User: The target is a GNAT family acetyltransferase from Eubacteriales.

Target sequence: MEENRFEIPKADYFTLNYNIYCGSMDGFNYRLNAKNKETITVSVWMGRLCLEKSELAAEESFPLDEEGYQKALSWLETQFQALHKGGTV

Starting minibinder: SLRQLKRALKEAKQAHDEAPEEEEEDYNFLINQAENLISAAENSGSKKQRRLFRRLKRMARRKLRREARKVRKHRRVRRLLRRILRLIQ

All structures and binding changes here are computed predictions, not laboratory measurements.

The first substitution is E42Q, at a glutamate in the binder's second helix that has no lasting contact with the target. What is its predicted impact on binding strength?

Advisor: Predicted binding is essentially unaffected. Q42 makes no lasting contact either, which probably explains why removing the charge matters little. The starting sequence remains the working design.

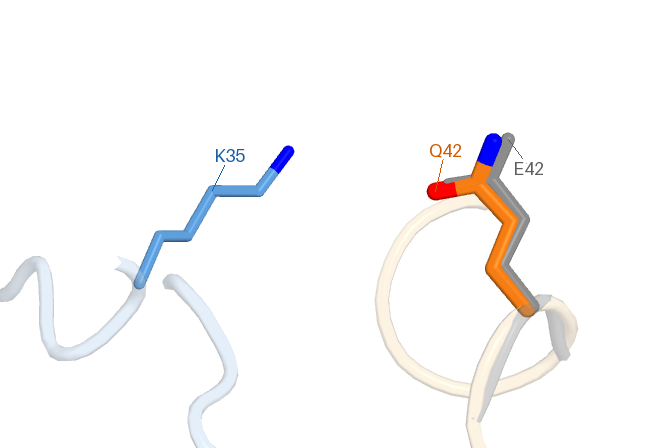
E42Q and target K35, with the old side chain in gray, the new one in orange and the target in blue. In every panel, a dashed line is a polar contact in that particular model; the discussion ignores those that don't recur across predictions.

User: In helix 2, binder E24 rests against target R48, and binder A40 grazes target Y13 and N19. A colleague expects E24V/A40N to bind more poorly than the working design. Do the predictions agree?

Advisor: Yes, predicted binding is far poorer. V24 only brushes target R48 and L49, while N40 presses against target Y13. Losing a negative charge beside arginine could hurt, as could crowding at position 40, but the effects cannot be separated.

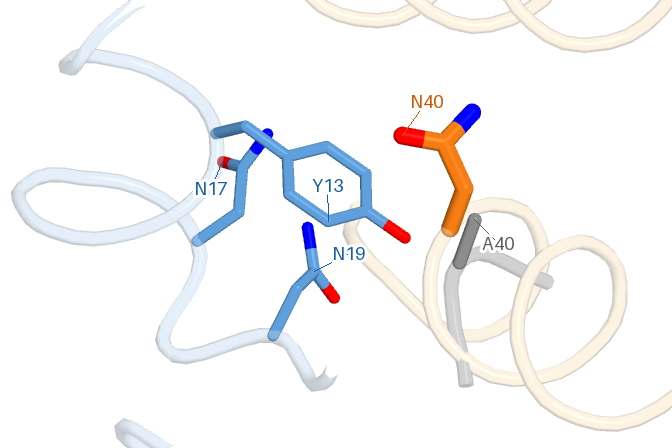
A40N with target Y13, N17 and N19.

User: A40E/M59Y changes that same alanine along with binder M59, which leans on target P9 from helix 3. Could this cost the binder some of its modelled grip?

Advisor: Yes, the modelled grip loosens sharply. No reliable bound arrangement emerges, so there are no new contacts to interpret. A charge squeezed in near target Y13 is one possible cause, and the bulky ring at binder position 59 is another.

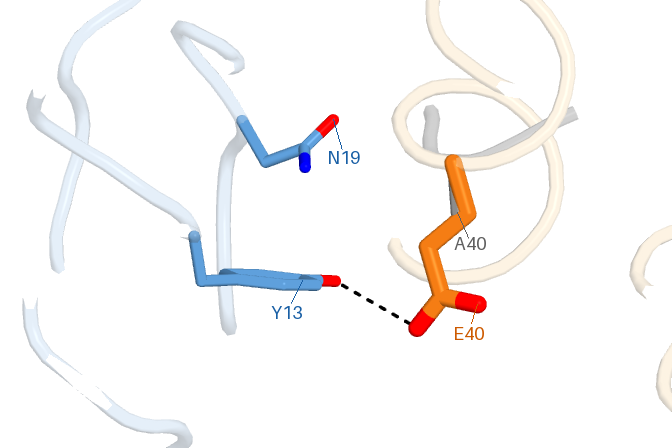
A40E with target Y13 and N19.

User: Binder H16, in helix 1, hydrogen-bonds to the backbone of target R48 and sits against target L49. Does H16Q reduce predicted affinity?

Advisor: No, predicted affinity increases, and H16Q enters the working design. Q16 keeps those contacts and adds hydrogen bonds to target K53 and the backbone of C50. Binder K13 also engages target E52 and K53, and binder N28 bonds to target S24. A flexible glutamine probably fits along this target loop more easily than a histidine ring.

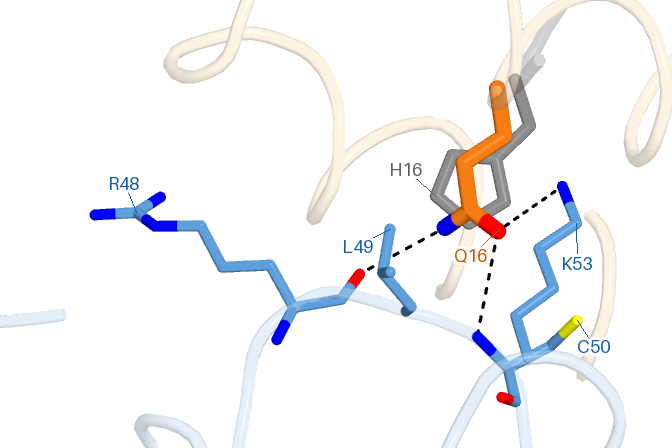
H16Q with target R48, L49, C50 and K53.

User: M59K replaces only the binder methionine lying against target P9. Would you keep it or drop it?

Advisor: Either would do, as computed binding hardly shifts, and the working design retains M59. K59 finds no stable partner. Binder L52 loses contact with target D12 and N17, while binder K48 gains a salt bridge to D12. The contact with target P9 may be dispensable, or the changes may offset each other.

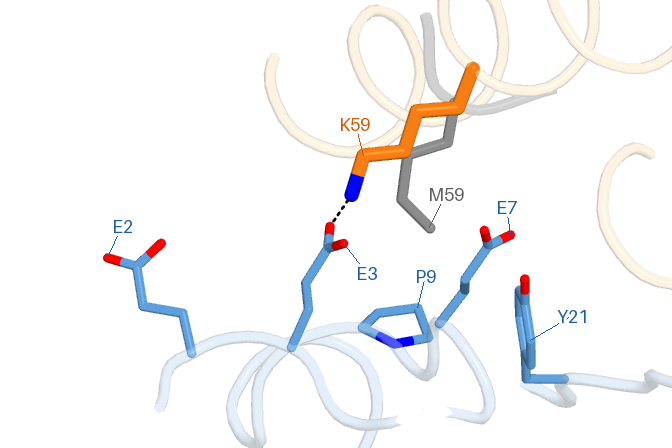
M59K with target E2, E3, E7, P9 and Y21.

User: Binder Q49, in helix 3, touches target N17. In what direction, if any, would Q49L move predicted binding?

Advisor: Predicted binding moves downward, so Q49 stays. The leucine still touches target N17, but binder L52 no longer does. A branched hydrocarbon may be a poor neighbour for that polar amide and may disturb the packing nearby.

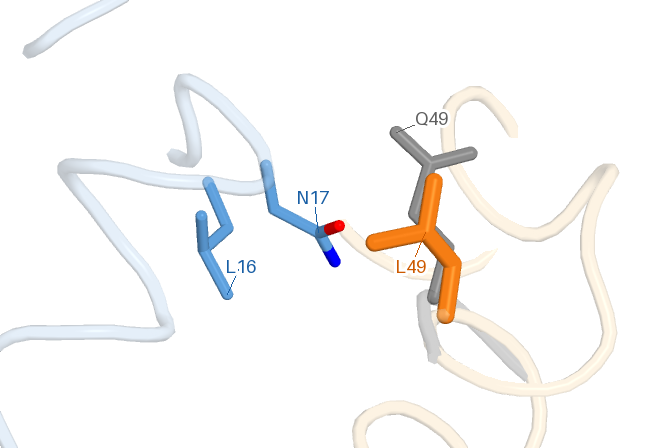
Q49L with target L16 and N17.

User: Binder Q16 lies against target L49 and hydrogen-bonds to target K53 and the R48 and C50 backbone. Identify the impact of Q16K on predicted binding strength.

Advisor: Predicted strength decreases, and Q16 stays. The lysine keeps only the bond to the target R48 backbone, and binder K13 loses its hold on target E52 and K53. A positive charge is probably unwelcome between target R48 and K53, which are both positive themselves.

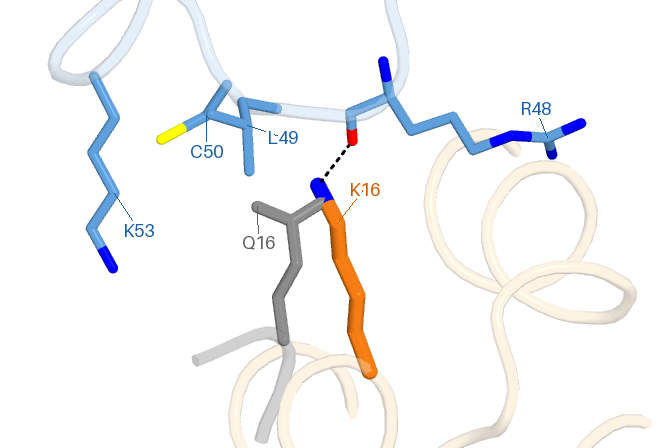
Q16K with target R48, L49, C50 and K53.

User: Binder E35, in helix 2, makes only glancing contact with target I20 and C22. Is E35L predicted to bind more poorly than the working design, as my colleague thinks?

Advisor: Yes, predicted binding is much poorer, and the binder has no dependable placement on the target. Such light contacts do not explain so large a loss. In the starting design E35 forms a salt bridge with target R31, so its charge or polarity may matter.

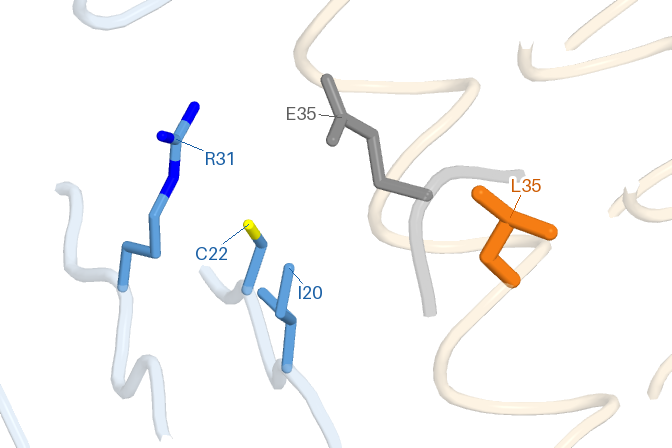
E35L with target I20, C22 and R31.

User: E35Y/M59L replaces that glutamate and the binder methionine on target P9. Could the pair loosen the predicted grip?

Advisor: No, the predicted grip stays about the same, and the working design is unchanged. Y35 hydrogen-bonds to target E52, and L59 nestles against target P9 and Y21, though binder S39 loses its packing against target I20. Tyrosine's hydroxyl may preserve useful polarity, or L59 may compensate for a cost at position 35.

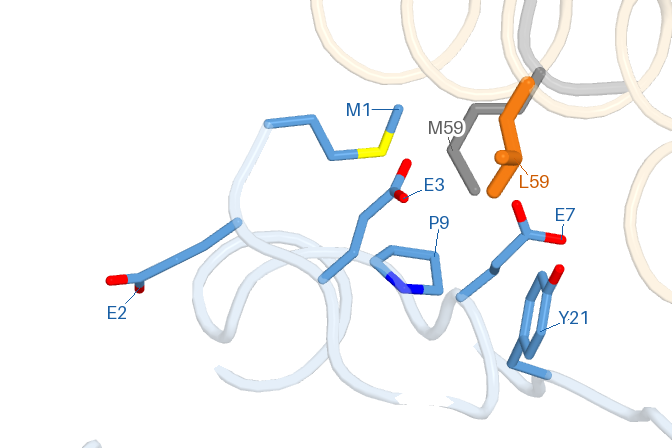
M59L with nearby target residues, including E7, P9 and Y21.

User: Q16F/L52A changes the binder glutamine bonded to the target loop around C50, plus binder L52, which meets target D12, L16 and N17 from helix 3. Does it reduce computed affinity?

Advisor: Yes, computed affinity falls steeply. F16 lies against target R48 and L49 without the glutamine's hydrogen bonds, binder K13 loses contacts with the loop, and A52 reaches only target N17. A rigid ring may fit the loop badly, and alanine may leave a gap under helix 3. Either could account for the loss.

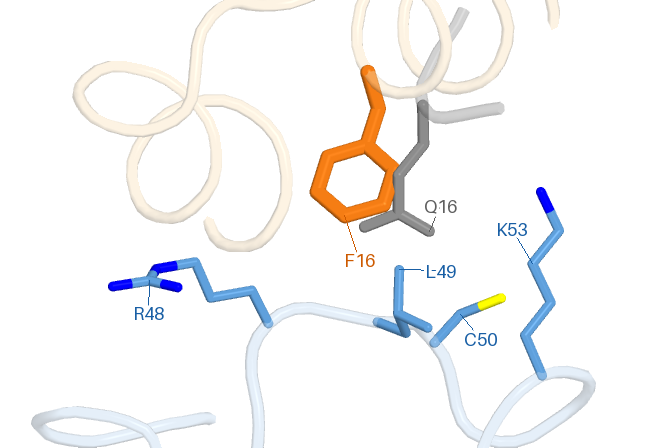
Q16F with target R48, L49, C50 and K53.

User: A40Y alone replaces the binder alanine that skims target Y13 and N19. Would you keep this design or drop it?

Advisor: Drop it, because predicted binding suffers. Y40 contacts target Y13, N17 and N19, but binder L52 loses touch with N17. More contact at one residue need not improve the whole interface. Limited room at position 40 would explain this result and fit the earlier designs carrying asparagine or glutamate there.

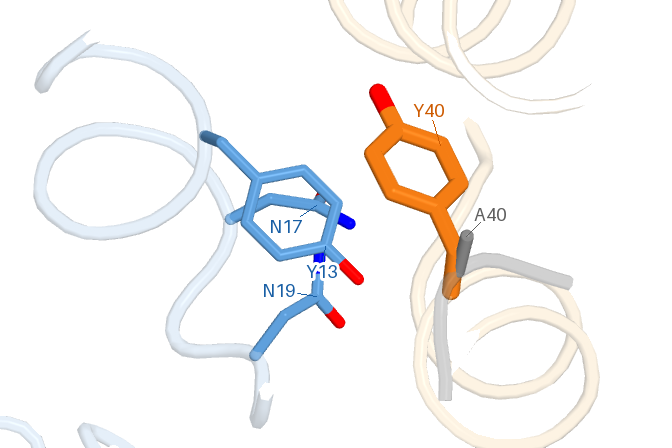
A40Y with target Y13, N17 and N19.

User: In the working design, E24 lies against target R48 and L49, while E35 brushes target I20 and C22. Which way, if any, would E24N/E35Y move modelled binding?

Advisor: Modelled binding goes down, so neither is adopted. N24 keeps the same neighbours, and Y35 touches target C22 and bonds to target E52, while binder N28 slips off target L49. Since Y35 is tolerated alongside M59L, the lost charge near target R48 is a plausible cause, although E24N is not isolated here.

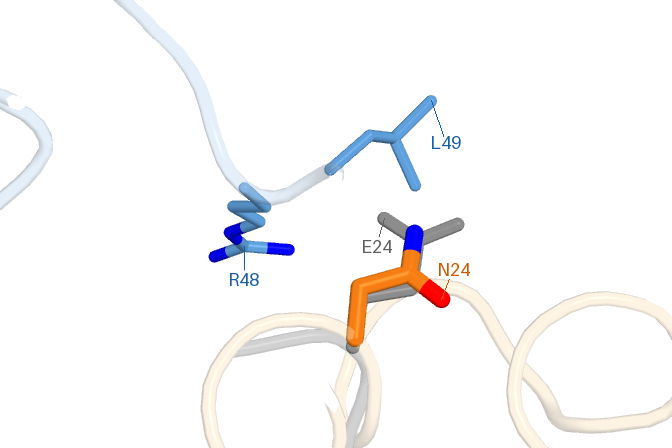
E24N with target R48 and L49.

User: Binder R62, in helix 3, has no persistent partner on the target. What impact does R62K have on expected binding strength?

Advisor: Expected strength is about the same, and the working design keeps R62. K62 also lacks a persistent partner. Swapping one positive side chain for another at such a loosely engaged position probably changes little.

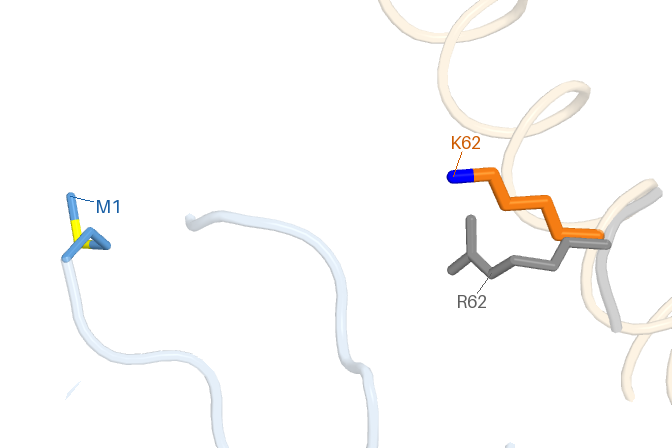
R62K with target M1.

User: Q16M replaces the binder amide that bonds to target R48, C50 and K53. My colleague expects poorer binding than with the working design. What is your opinion?

Advisor: Predicted binding is comparable, and Q16 remains in place. M16 lies along target L49, C50 and K53 without hydrogen-bonding to them, so packing can apparently stand in for those bonds. Glutamine and methionine are both flexible, neutral and similar in length, which may be what this loop favors.

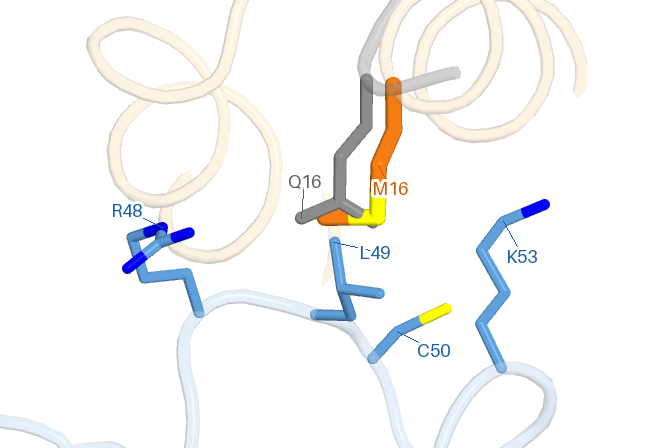
Q16M with target R48, L49, C50 and K53.

User: Binder N32, in helix 2, sits against target C22 and G23 and bonds to target S24. Binder Q49 touches target N17. Could N32H/Q49G cost some predicted grip?

Advisor: No, the predicted grip tightens, and both join H16Q in the working design. H32 stays on target C22 and G23, reaches W45 and hydrogen-bonds to N29. G49 scarcely meets target N17, while binder A40 settles against target Y13. The histidine ring may cover the target's strands more fully, and glycine may allow a closer approach, but neither can be credited alone.

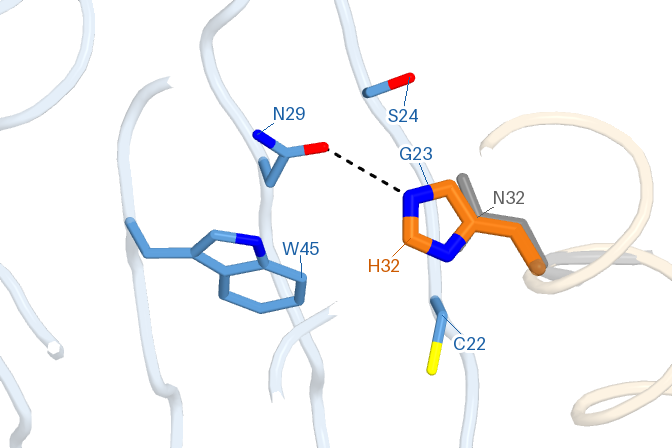
N32H with target C22, G23, S24, N29 and W45.

User: In helix 2, binder N36 touches target Y21 and bonds to the backbone of target C22. Binder S39 bonds to target N19 and to the backbone of target I20, against which it also rests. Does N36L/S39I reduce predicted affinity?

Advisor: Yes, predicted affinity drops greatly, and the complex becomes too uncertain to describe. Leucine and isoleucine side chains cannot form hydrogen bonds, so they probably leave polar groups along the target strand covered but unpartnered. The share due to each substitution is unknown.

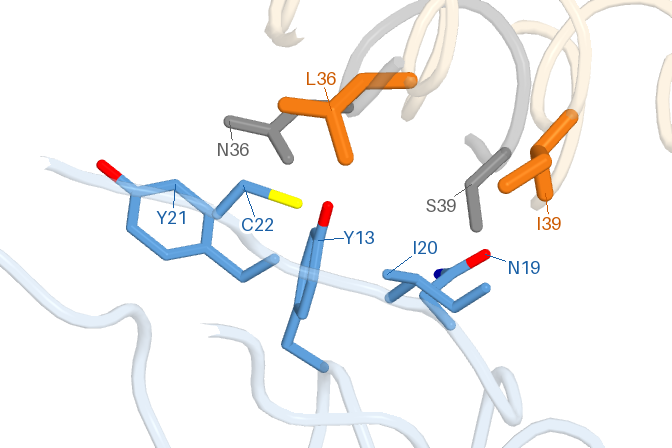
N36L/S39I with target Y13, N19, I20, Y21 and C22.

User: Binder E35 now touches target C22 and forms a salt bridge with target R31. Would you keep E35F or drop it?

Advisor: Drop it, as computed binding weakens. F35 lies against target I20 and C22, but the salt bridge is gone, and binder Q16 loses its bonds to target C50 and K53. As with leucine, a purely nonpolar side chain seems a poor trade for this glutamate.

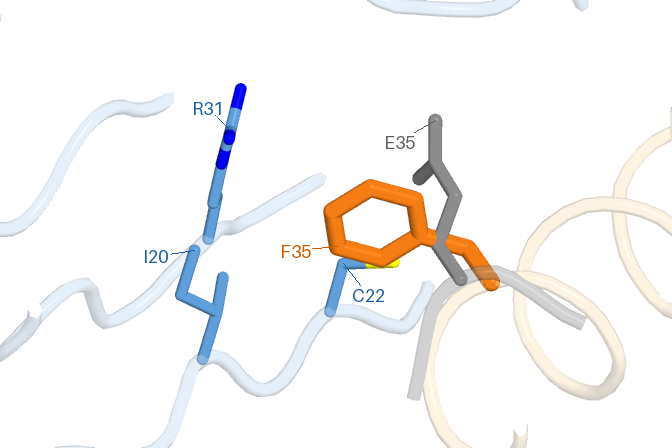
E35F with target I20, C22 and R31.

User: Binder K48, in helix 3, rests on target L16. In what direction, if any, would K48R shift predicted binding?

Advisor: Predicted binding shifts upward, and K48R joins the working design. The binder's new arginine still rests on target L16 and also hydrogen-bonds to its backbone. The longer side chain, with its broad hydrogen-donating tip, probably reaches that carbonyl more readily than lysine.

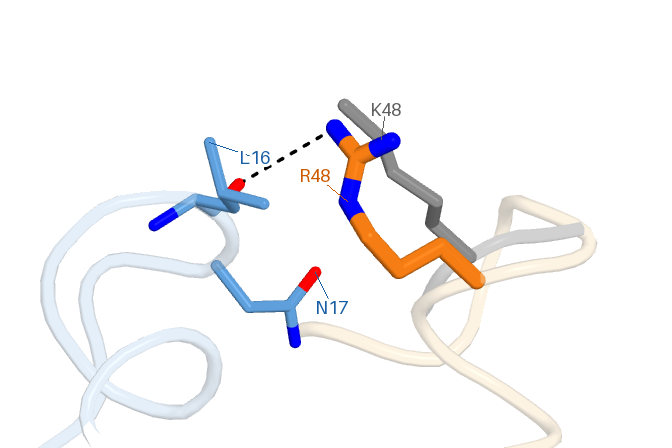
Binder K48R with target L16 and N17.

User: Which design is best overall, and what does this target want from a binder?

Advisor: The best is H16Q/N32H/K48R/Q49G, with a confidently modelled interface and predicted binding far better than at the start.

Final sequence: SLRQLKRALKEAKQAQDEAPEEEEEDYNFLIHQAENLISAAENSGSKRGRRLFRRLKRMARRKLRREARKVRKHRRVRRLLRRILRLIQ

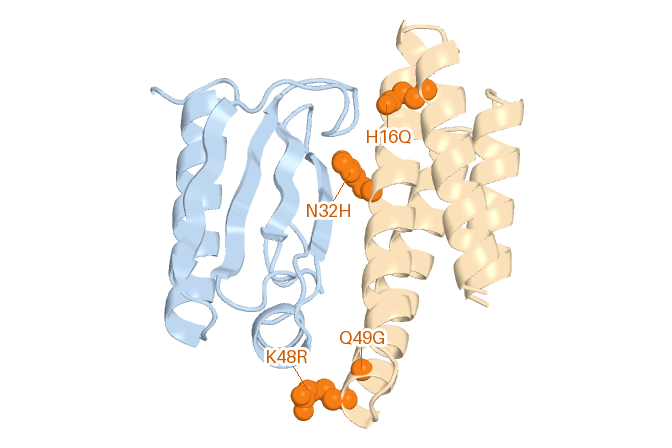
The final complex, with the target in pale blue, the binder in pale orange and the side chains that differ from the start as orange spheres.

The predictions favor a polar face on binder helix 2 against the target's strands. Binder N36 and S39 hydrogen-bond to the strand backbone, and making both hydrophobic is strongly disfavored. Position 40 does best as a small alanine. Position 35 favors glutamate over leucine or phenylalanine, with tyrosine tolerated alongside M59L. Histidine at 32, reaching target N29 and W45, is favored together with glycine at 49.

At the target loop from R48 to K53, the predictions favor a flexible, neutral glutamine or methionine at binder position 16. Avoid lysine there, and probably rings. The binder's acidic D17, E21 and E24 complement the loop's positive charges, although the evidence for keeping E24 comes from paired substitutions and the others are untested.

On binder helix 3, the predictions favor arginine at 48 to bond with the backbone of target L16, and disfavor leucine at 49. Binder L52 is probably worth keeping against the target helix, while positions 42 in helix 2 and 59 and 62 in helix 3 tolerate the single substitutions tried. Overall, the predictions favor side chains that fit the available space and satisfy the target's polar groups over added hydrophobic bulk.